# Fitting a helical minibinder to a PLAT domain-containing protein

A glutamate stood out on one strand of the target, a PLAT domain-containing protein from Crocinitomicaceae. It offered a negative charge to pair with, a side chain to lean on and a backbone to hydrogen bond with, and the starting 79-residue minibinder used all of these. Every structure and outcome here was predicted, and none was measured.

Target sequence: MNKSLLFTLLAVALFFTSCNKCDPTNSHGGEIIEDAIVKVIGYQAGENYITDQSNYDKLIEVSFDGGLNYSPVNFSKYAVFSLTTTASCSSGYDRNITLNKSDSTIIYNISITECETCKNNSTINNWVLTESIPSYYDEVIYEVDRN

Starting binder: QSHFPSDKEVNELRRVIKKAHPEASNRAVVVLEQFFVASKEAGEEVDMKTPDEVEAMTPEEFEAWLDEMEARIEAERAQ

A model of the two together, with the target as the first chain:
């Protein structure tokens, strides 16, 4: 058997298997205000689009300084979204809010990168802040995609 | 790398649930997410209700279906 061909085929196979390395990241895109951190005490899980504190029975707070100081959300300027997900403890989250003008819809998409299933799963509510969205956009479509 | 069910199928089901069963939809979001993760980890195929089947359920039938999925999640965690 040609030993040079065997080493060449083995080297190619090893090269392709090294593509399994996972490096999950987090990002916020589209209408999401990237540096805003939303905190909700006593939050009920699910899908939420909140444009008025009177329509939600839990206090919603925001920090713009990395979680050092929180204040109530000013809903005359901002809106808040949540989407509950479950994924492995090592997952990365790419959160994006876009507007579809032709359908008058808001799309909150979360793309989850799962590197390795661990014994612990995380259930998180994915709270994000946007500027207020015009009432023309009257439906929210929530999407979760796993990669 | 088949998903069972696919992300597209789960997303469509979630939209149908919100329209057909609005009072239970937030609970259903959590239950569906946890159920599919647990089933995938166990390597178990699931008998997924279709959007039409979900639309046809009474509220009582829908709550019973969610109860069944939660029970399966708890059984998997106990193993």
């Amino acid at each position: 058997m040609n030993k040079s061909l065997l080493f060449t085929l083995l080297a190619v196979a090893l090269f392709f298997t090294s593509c399994n390395k996972c490096d999950p990241t987090n990002s916020h895109g589209g209408e999401i205000i990237e540096d805003a951190i939303v905190k909700v005490i006593g939050y009920q899980a699910g899908e939420n689009y909140i444009t008025d504190q009177s329509n939600y029975d839990k206090l919603i707070e925001v920090s713009f300084d990395g979680g050092l100081n929180y204040s109530p959300v000013n809903f005359s300027k901002y809106a808040v979204f949540s989407l509950t997900t479950t994924a492995s403890c090592s997952s990365g989250y790419d959160r994006n809010i876009t507007l579809n003008k032709s359908d008058s819809t808001i799309i909150y998409n979360i793309s989850i990168t799962e590197c390795e299933t661990c014994k612990n799963n995380s259930t998180i509510n994915n709270w994000v802040l946007t500027e207020s969205i015009p009432s023309y956009y009257d439906e929210v479509i929530y999407e979760v995609d796993r990669n | 790398q088949s998903h069972f069910p696919s992300d597209k199928e789960v997303n469509e089901l979630r939209r149908v649930i919100k329209k057909a069963h609005p009072e239970a939809s937030n609970r259903a979001v959590v239950v569906l997410e946890q159920f599919f993760v647990a089933s995938k980890e166990a390597g178990e195929e699931v008998d997924m209700k279709t959007p039409d089947e979900v639309e046809a359920m009474t509220p009582e039938e829908f709550e019973a279906w969610l109860d069944e999925m939660e029970a399966r999640i708890e059984a998997e965690r106990a193993q």

On the binder's helix 1, R14 and K18 formed salt bridges with that glutamate, E47, while D7 and N11 lay along target residues E143 to R146. Helix 2 ran from target G46 past a row of threonines, T84 to T86, toward E114 and N121. Each variant was compared with the parent sequence, meaning the best design up to that point.

## Contacts along both helices

My read on N26→L with K40→N: probably a loss in predicted affinity. Leucine rested against target Q44, A45 and G46 but could not replace asparagine's hydrogen bond to the E47 backbone. The short, neutral N40 gave up the salt bridge to target E114. Either loss could have been responsible.

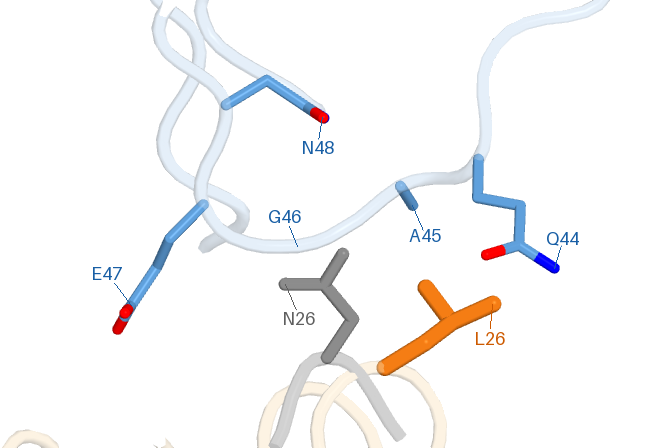
N26→L beside target Q44 to N48, with the old side chain gray, the new one orange and target residues blue. These views use one predicted model apiece and draw its polar contacts as dashes; the text follows the consensus of the predictions, so the two can differ.

The variant with N11→V and R14→V had far lower predicted affinity than the parent sequence. N11 had hydrogen bonded to the backbone of target V144, and R14 had paired with E47. Valine's side chain can do neither, which may explain why the binder could no longer be placed reliably.

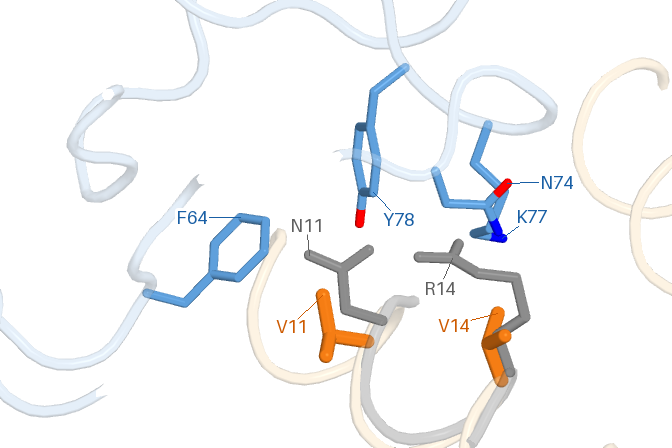
N11→V and R14→V, with the parent overlaid on the new pose near target F64, N74, K77 and Y78.

## Helix 2 near target E114

Binding was modelled for K40→R, which helped it. Lysine had bridged to target E114, whereas arginine sat near the similarly charged target R146, so the contacts did not explain the gain. R40 was carried forward.

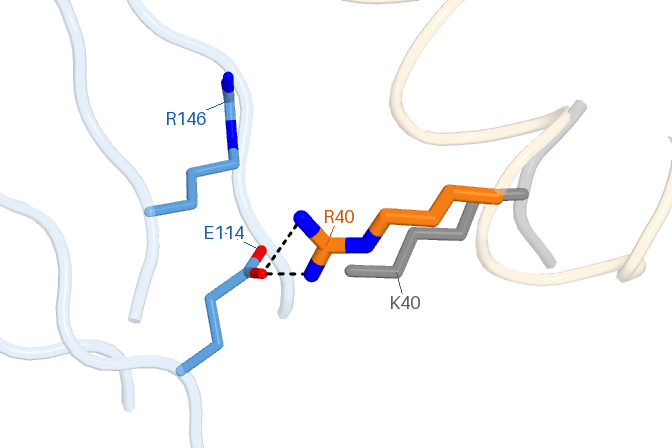
K40→R with target E114 and R146.

For E41→Y, the prediction was probably no real difference. Glutamate had hydrogen bonded to target N121. Tyrosine lay against S88 and N121 and bonded to E114 and the S88 backbone, but binder K18 lost its bridge to target E47. These changes may have cancelled out, and E41 stayed.

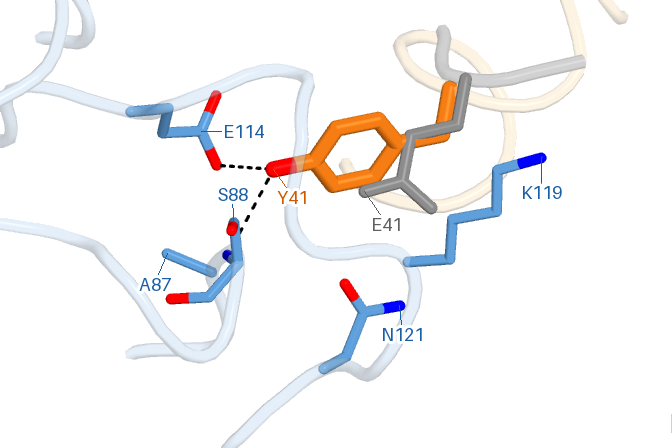
E41→Y among target S88, E114 and N121.

Predicted affinity was lower for R40→E than for the parent sequence. The swap removed a positive charge near target R146, yet glutamate found no lasting partner. Nearby target E114 may make this position better suited to a basic side chain.

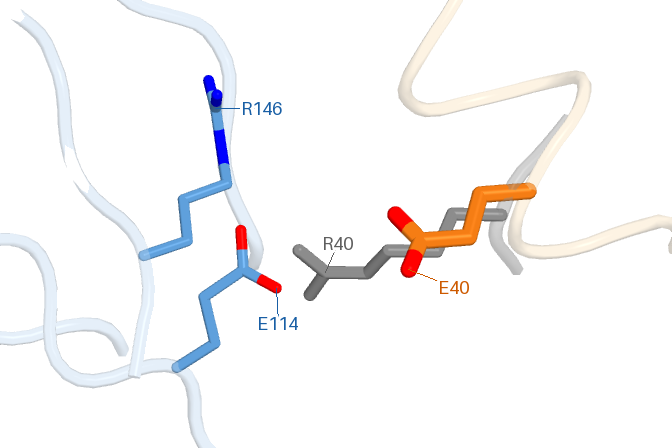
R40→E with target E114 and R146.

## Helix 2 along target E47 and the threonines

Binding was computed for E33→K, which hurt it badly. Glutamate had touched target T85, hydrogen bonded to the T86 backbone and paired with R146. With lysine, no dependable binding pose emerged, plausibly because a long, positive side chain fitted poorly beside that arginine.

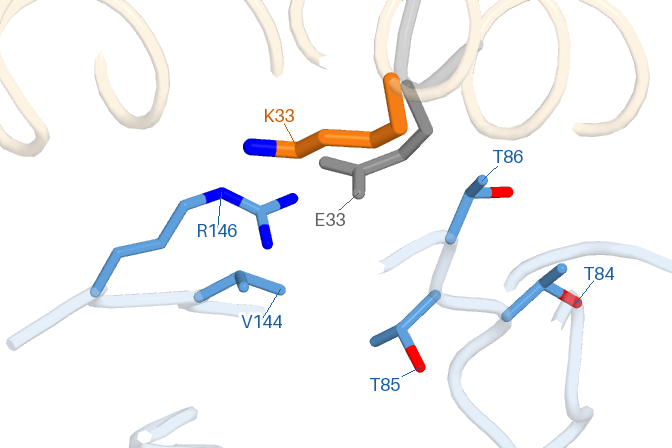
E33→K near target T85, T86 and R146.

My read on S25→Y: probably weaker predicted binding. Serine had made no regular contact, while tyrosine pressed against target E47 and hydrogen bonded to it. Binder R14 lost its salt bridge to E47, and V29 lost its packing there, suggesting that the ring displaced more useful partners.

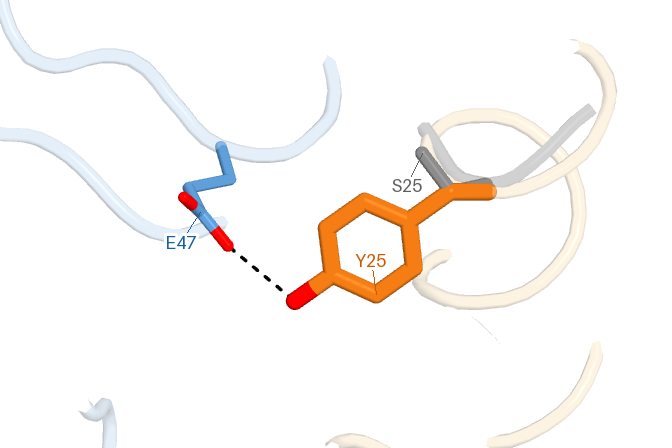
S25→Y beside target E47.

The variant combining S2→G and E33→T had far higher predicted affinity and became the parent sequence. Threonine gave up the salt bridge to target R146 but kept the bond to the T86 backbone and nestled against both T85 and T86. Binder Q34 also recovered a hydrogen bond to target T123 seen in the starting design.

A short polar side chain may have let the helix sit more snugly on the strand. Binder position 2, in a loop, had no steady target contact before or after, but its share of the gain was never isolated.

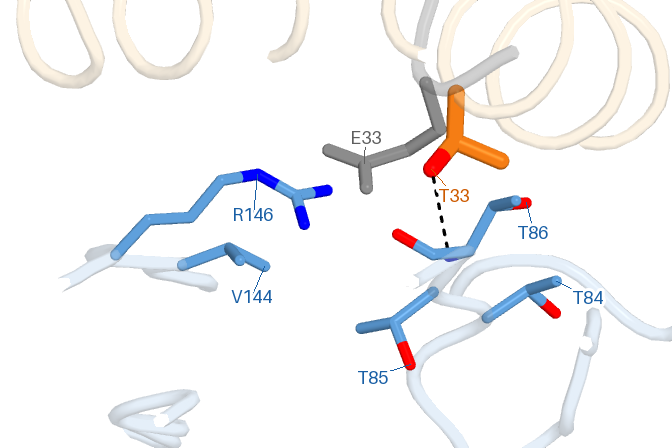
E33→T near target T84, T85, T86 and R146.

## Helix 1 and the strands beside it

Binding was modelled for R14→H, which neither helped nor hurt. Arginine had bridged to target E47 and bonded to the Y142 backbone, whereas histidine only grazed E47. New packing between binder R15 and target I141 may have compensated. The parent sequence kept R14.

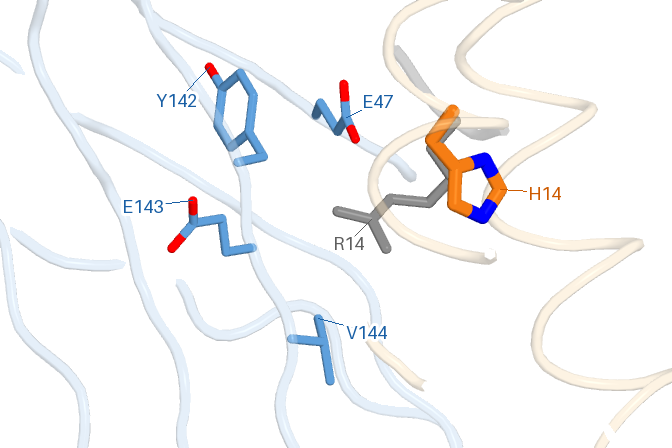
R14→H with target E47, Y142, E143 and V144.

For D7→S, the prediction pointed to a large loss in affinity. Aspartate had rested against target D145, despite their like charges, and hydrogen bonded to the R146 backbone. With serine the binder had no convincing placement, perhaps because the shorter side chain could not sustain that bond.

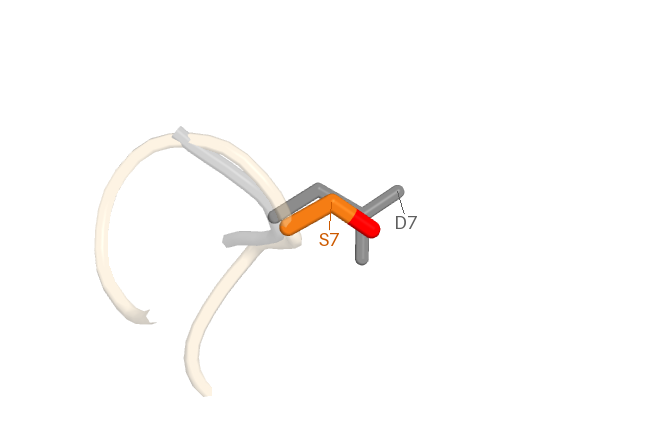
D7→S, with the parent overlaid on the new pose and no target residue near enough to draw.

Variant R15→K was similar to the parent sequence in predicted affinity and was not kept. Arginine had only brushed target I141, and lysine brushed E139 and I141. An exchange of basic residues at the rim probably left little to change.

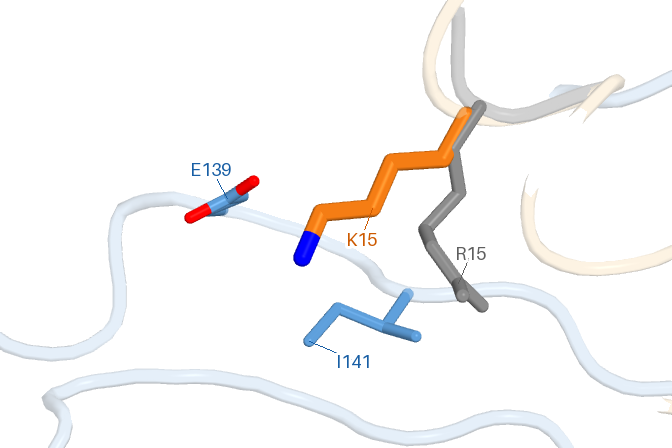
R15→K with target E139 and I141.

Binding was computed for K18→E with V30→T, which together hurt it greatly. The salt bridge to target E47 became a meeting of negative charges. Valine had packed against target Q44 and T84, while threonine only skimmed A45, G46 and T84, and the binder shifted. Repulsion was a likely cause, though the lost packing could also have mattered.

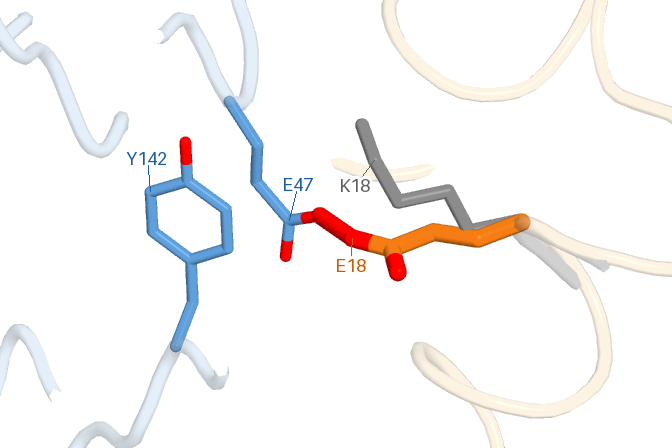
K18→E with target E47 and Y142.

My read on D7→L: probably a large drop in predicted affinity. The binder could not be positioned with confidence. Leucine's side chain cannot hydrogen bond to the backbone of target R146, so this result, like the serine one, suggested that aspartate acted as an anchor.

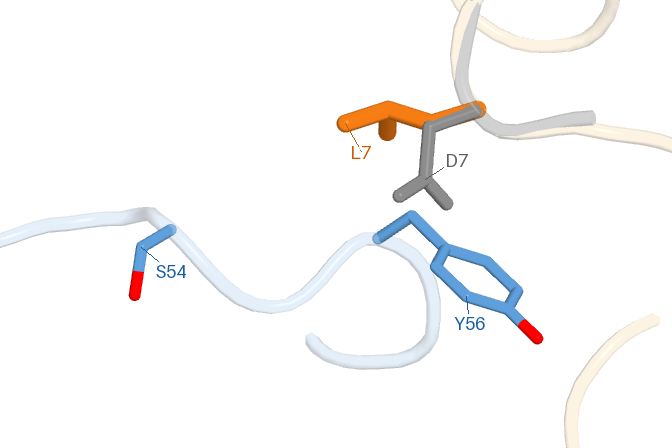
D7→L, with the parent overlaid on the new pose near target S54 and Y56.

## Around target R146

Variant F36→L had higher predicted affinity than the parent sequence and was carried forward. On helix 2, phenylalanine had made only glancing contact with target R146, and leucine made no consistent contact at all. The interface did not explain the gain, though leucine may have fitted better within the binder.

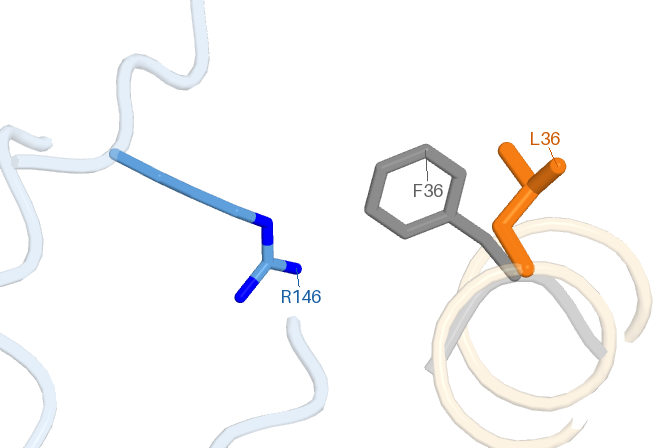
F36→L beside target R146.

Binding was modelled again for D7→L, now alongside L36, and the substitution hurt it, though less severely. This time leucine lay against target D145 and R146, without aspartate's hydrogen bond to the backbone. Nonpolar contact was apparently an inadequate replacement, even with the like charge removed.

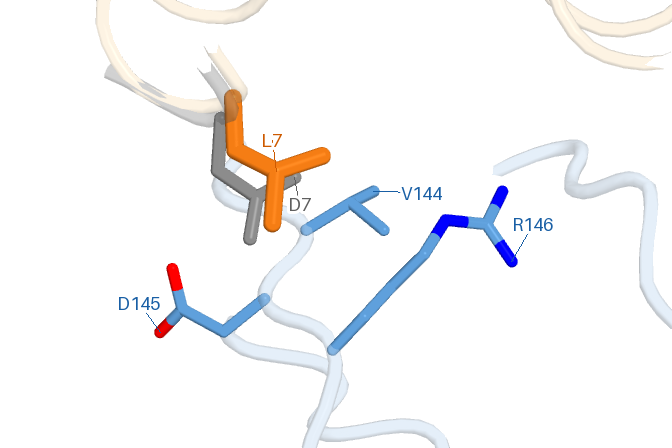
D7→L with target V144, D145 and R146.

For T33→Q with V37→S, the prediction was probably a loss in affinity. Glutamine hydrogen bonded to target R146 but abandoned threonine's contacts with T85 and T86. Serine kept valine's contact with target T86 and added a bond to N121. Binder R40 also lost a bridge to target E114 that was present in this parent sequence. The looser fit at the threonines was a plausible cause, but neither substitution was tested alone.

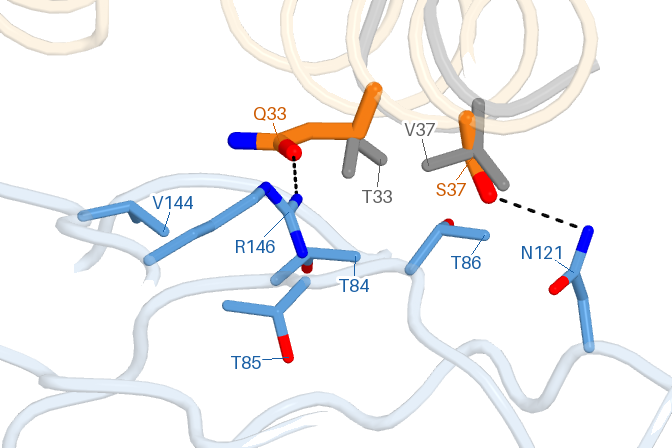
T33→Q and V37→S near target T85, T86, N121 and R146.

## What this target wants from a binder

The best design carried S2→G, E33→T, F36→L and K40→R. It had a confidently modelled interface and was predicted to bind far better than the starting binder.

Final binder: QGHFPSDKEVNELRRVIKKAHPEASNRAVVVLTQFLVASREAGEEVDMKTPDEVEAMTPEEFEAWLDEMEARIEAERAQ

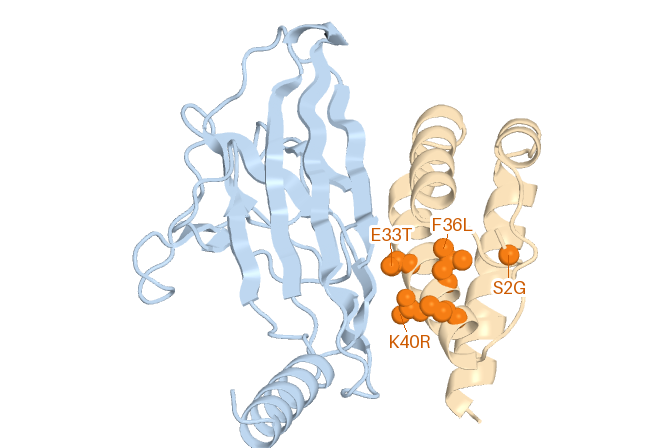
The final complex, with the target pale blue, the binder pale orange and side chains that differ from the start as orange spheres.

On binder helix 1, the predictions favored polar side chains that reach the target's backbone. The clearest case was D7, where both serine and leucine did worse. They also supported keeping N11 against target V144 and a positive K18 beside target E47, although those positions were changed only in paired substitutions. Position 14 tolerated histidine, and position 15 tolerated lysine.

On helix 2, they favored a small polar threonine at 33, seen together with G2, against target T85 and T86. They also preferred leucine at 36 and arginine at 40. Binder N26, Q34 and E41 supplied further hydrogen bonds, and V29, V30 and V37 supplied compact packing, though their individual worth was not established.

The predictions argued against lysine at 33, a bulky tyrosine at 25, and acidic residues at 40 and probably 18. Across this site, added contacts seldom paid off when they came at the cost of a hydrogen bond to the target's backbone.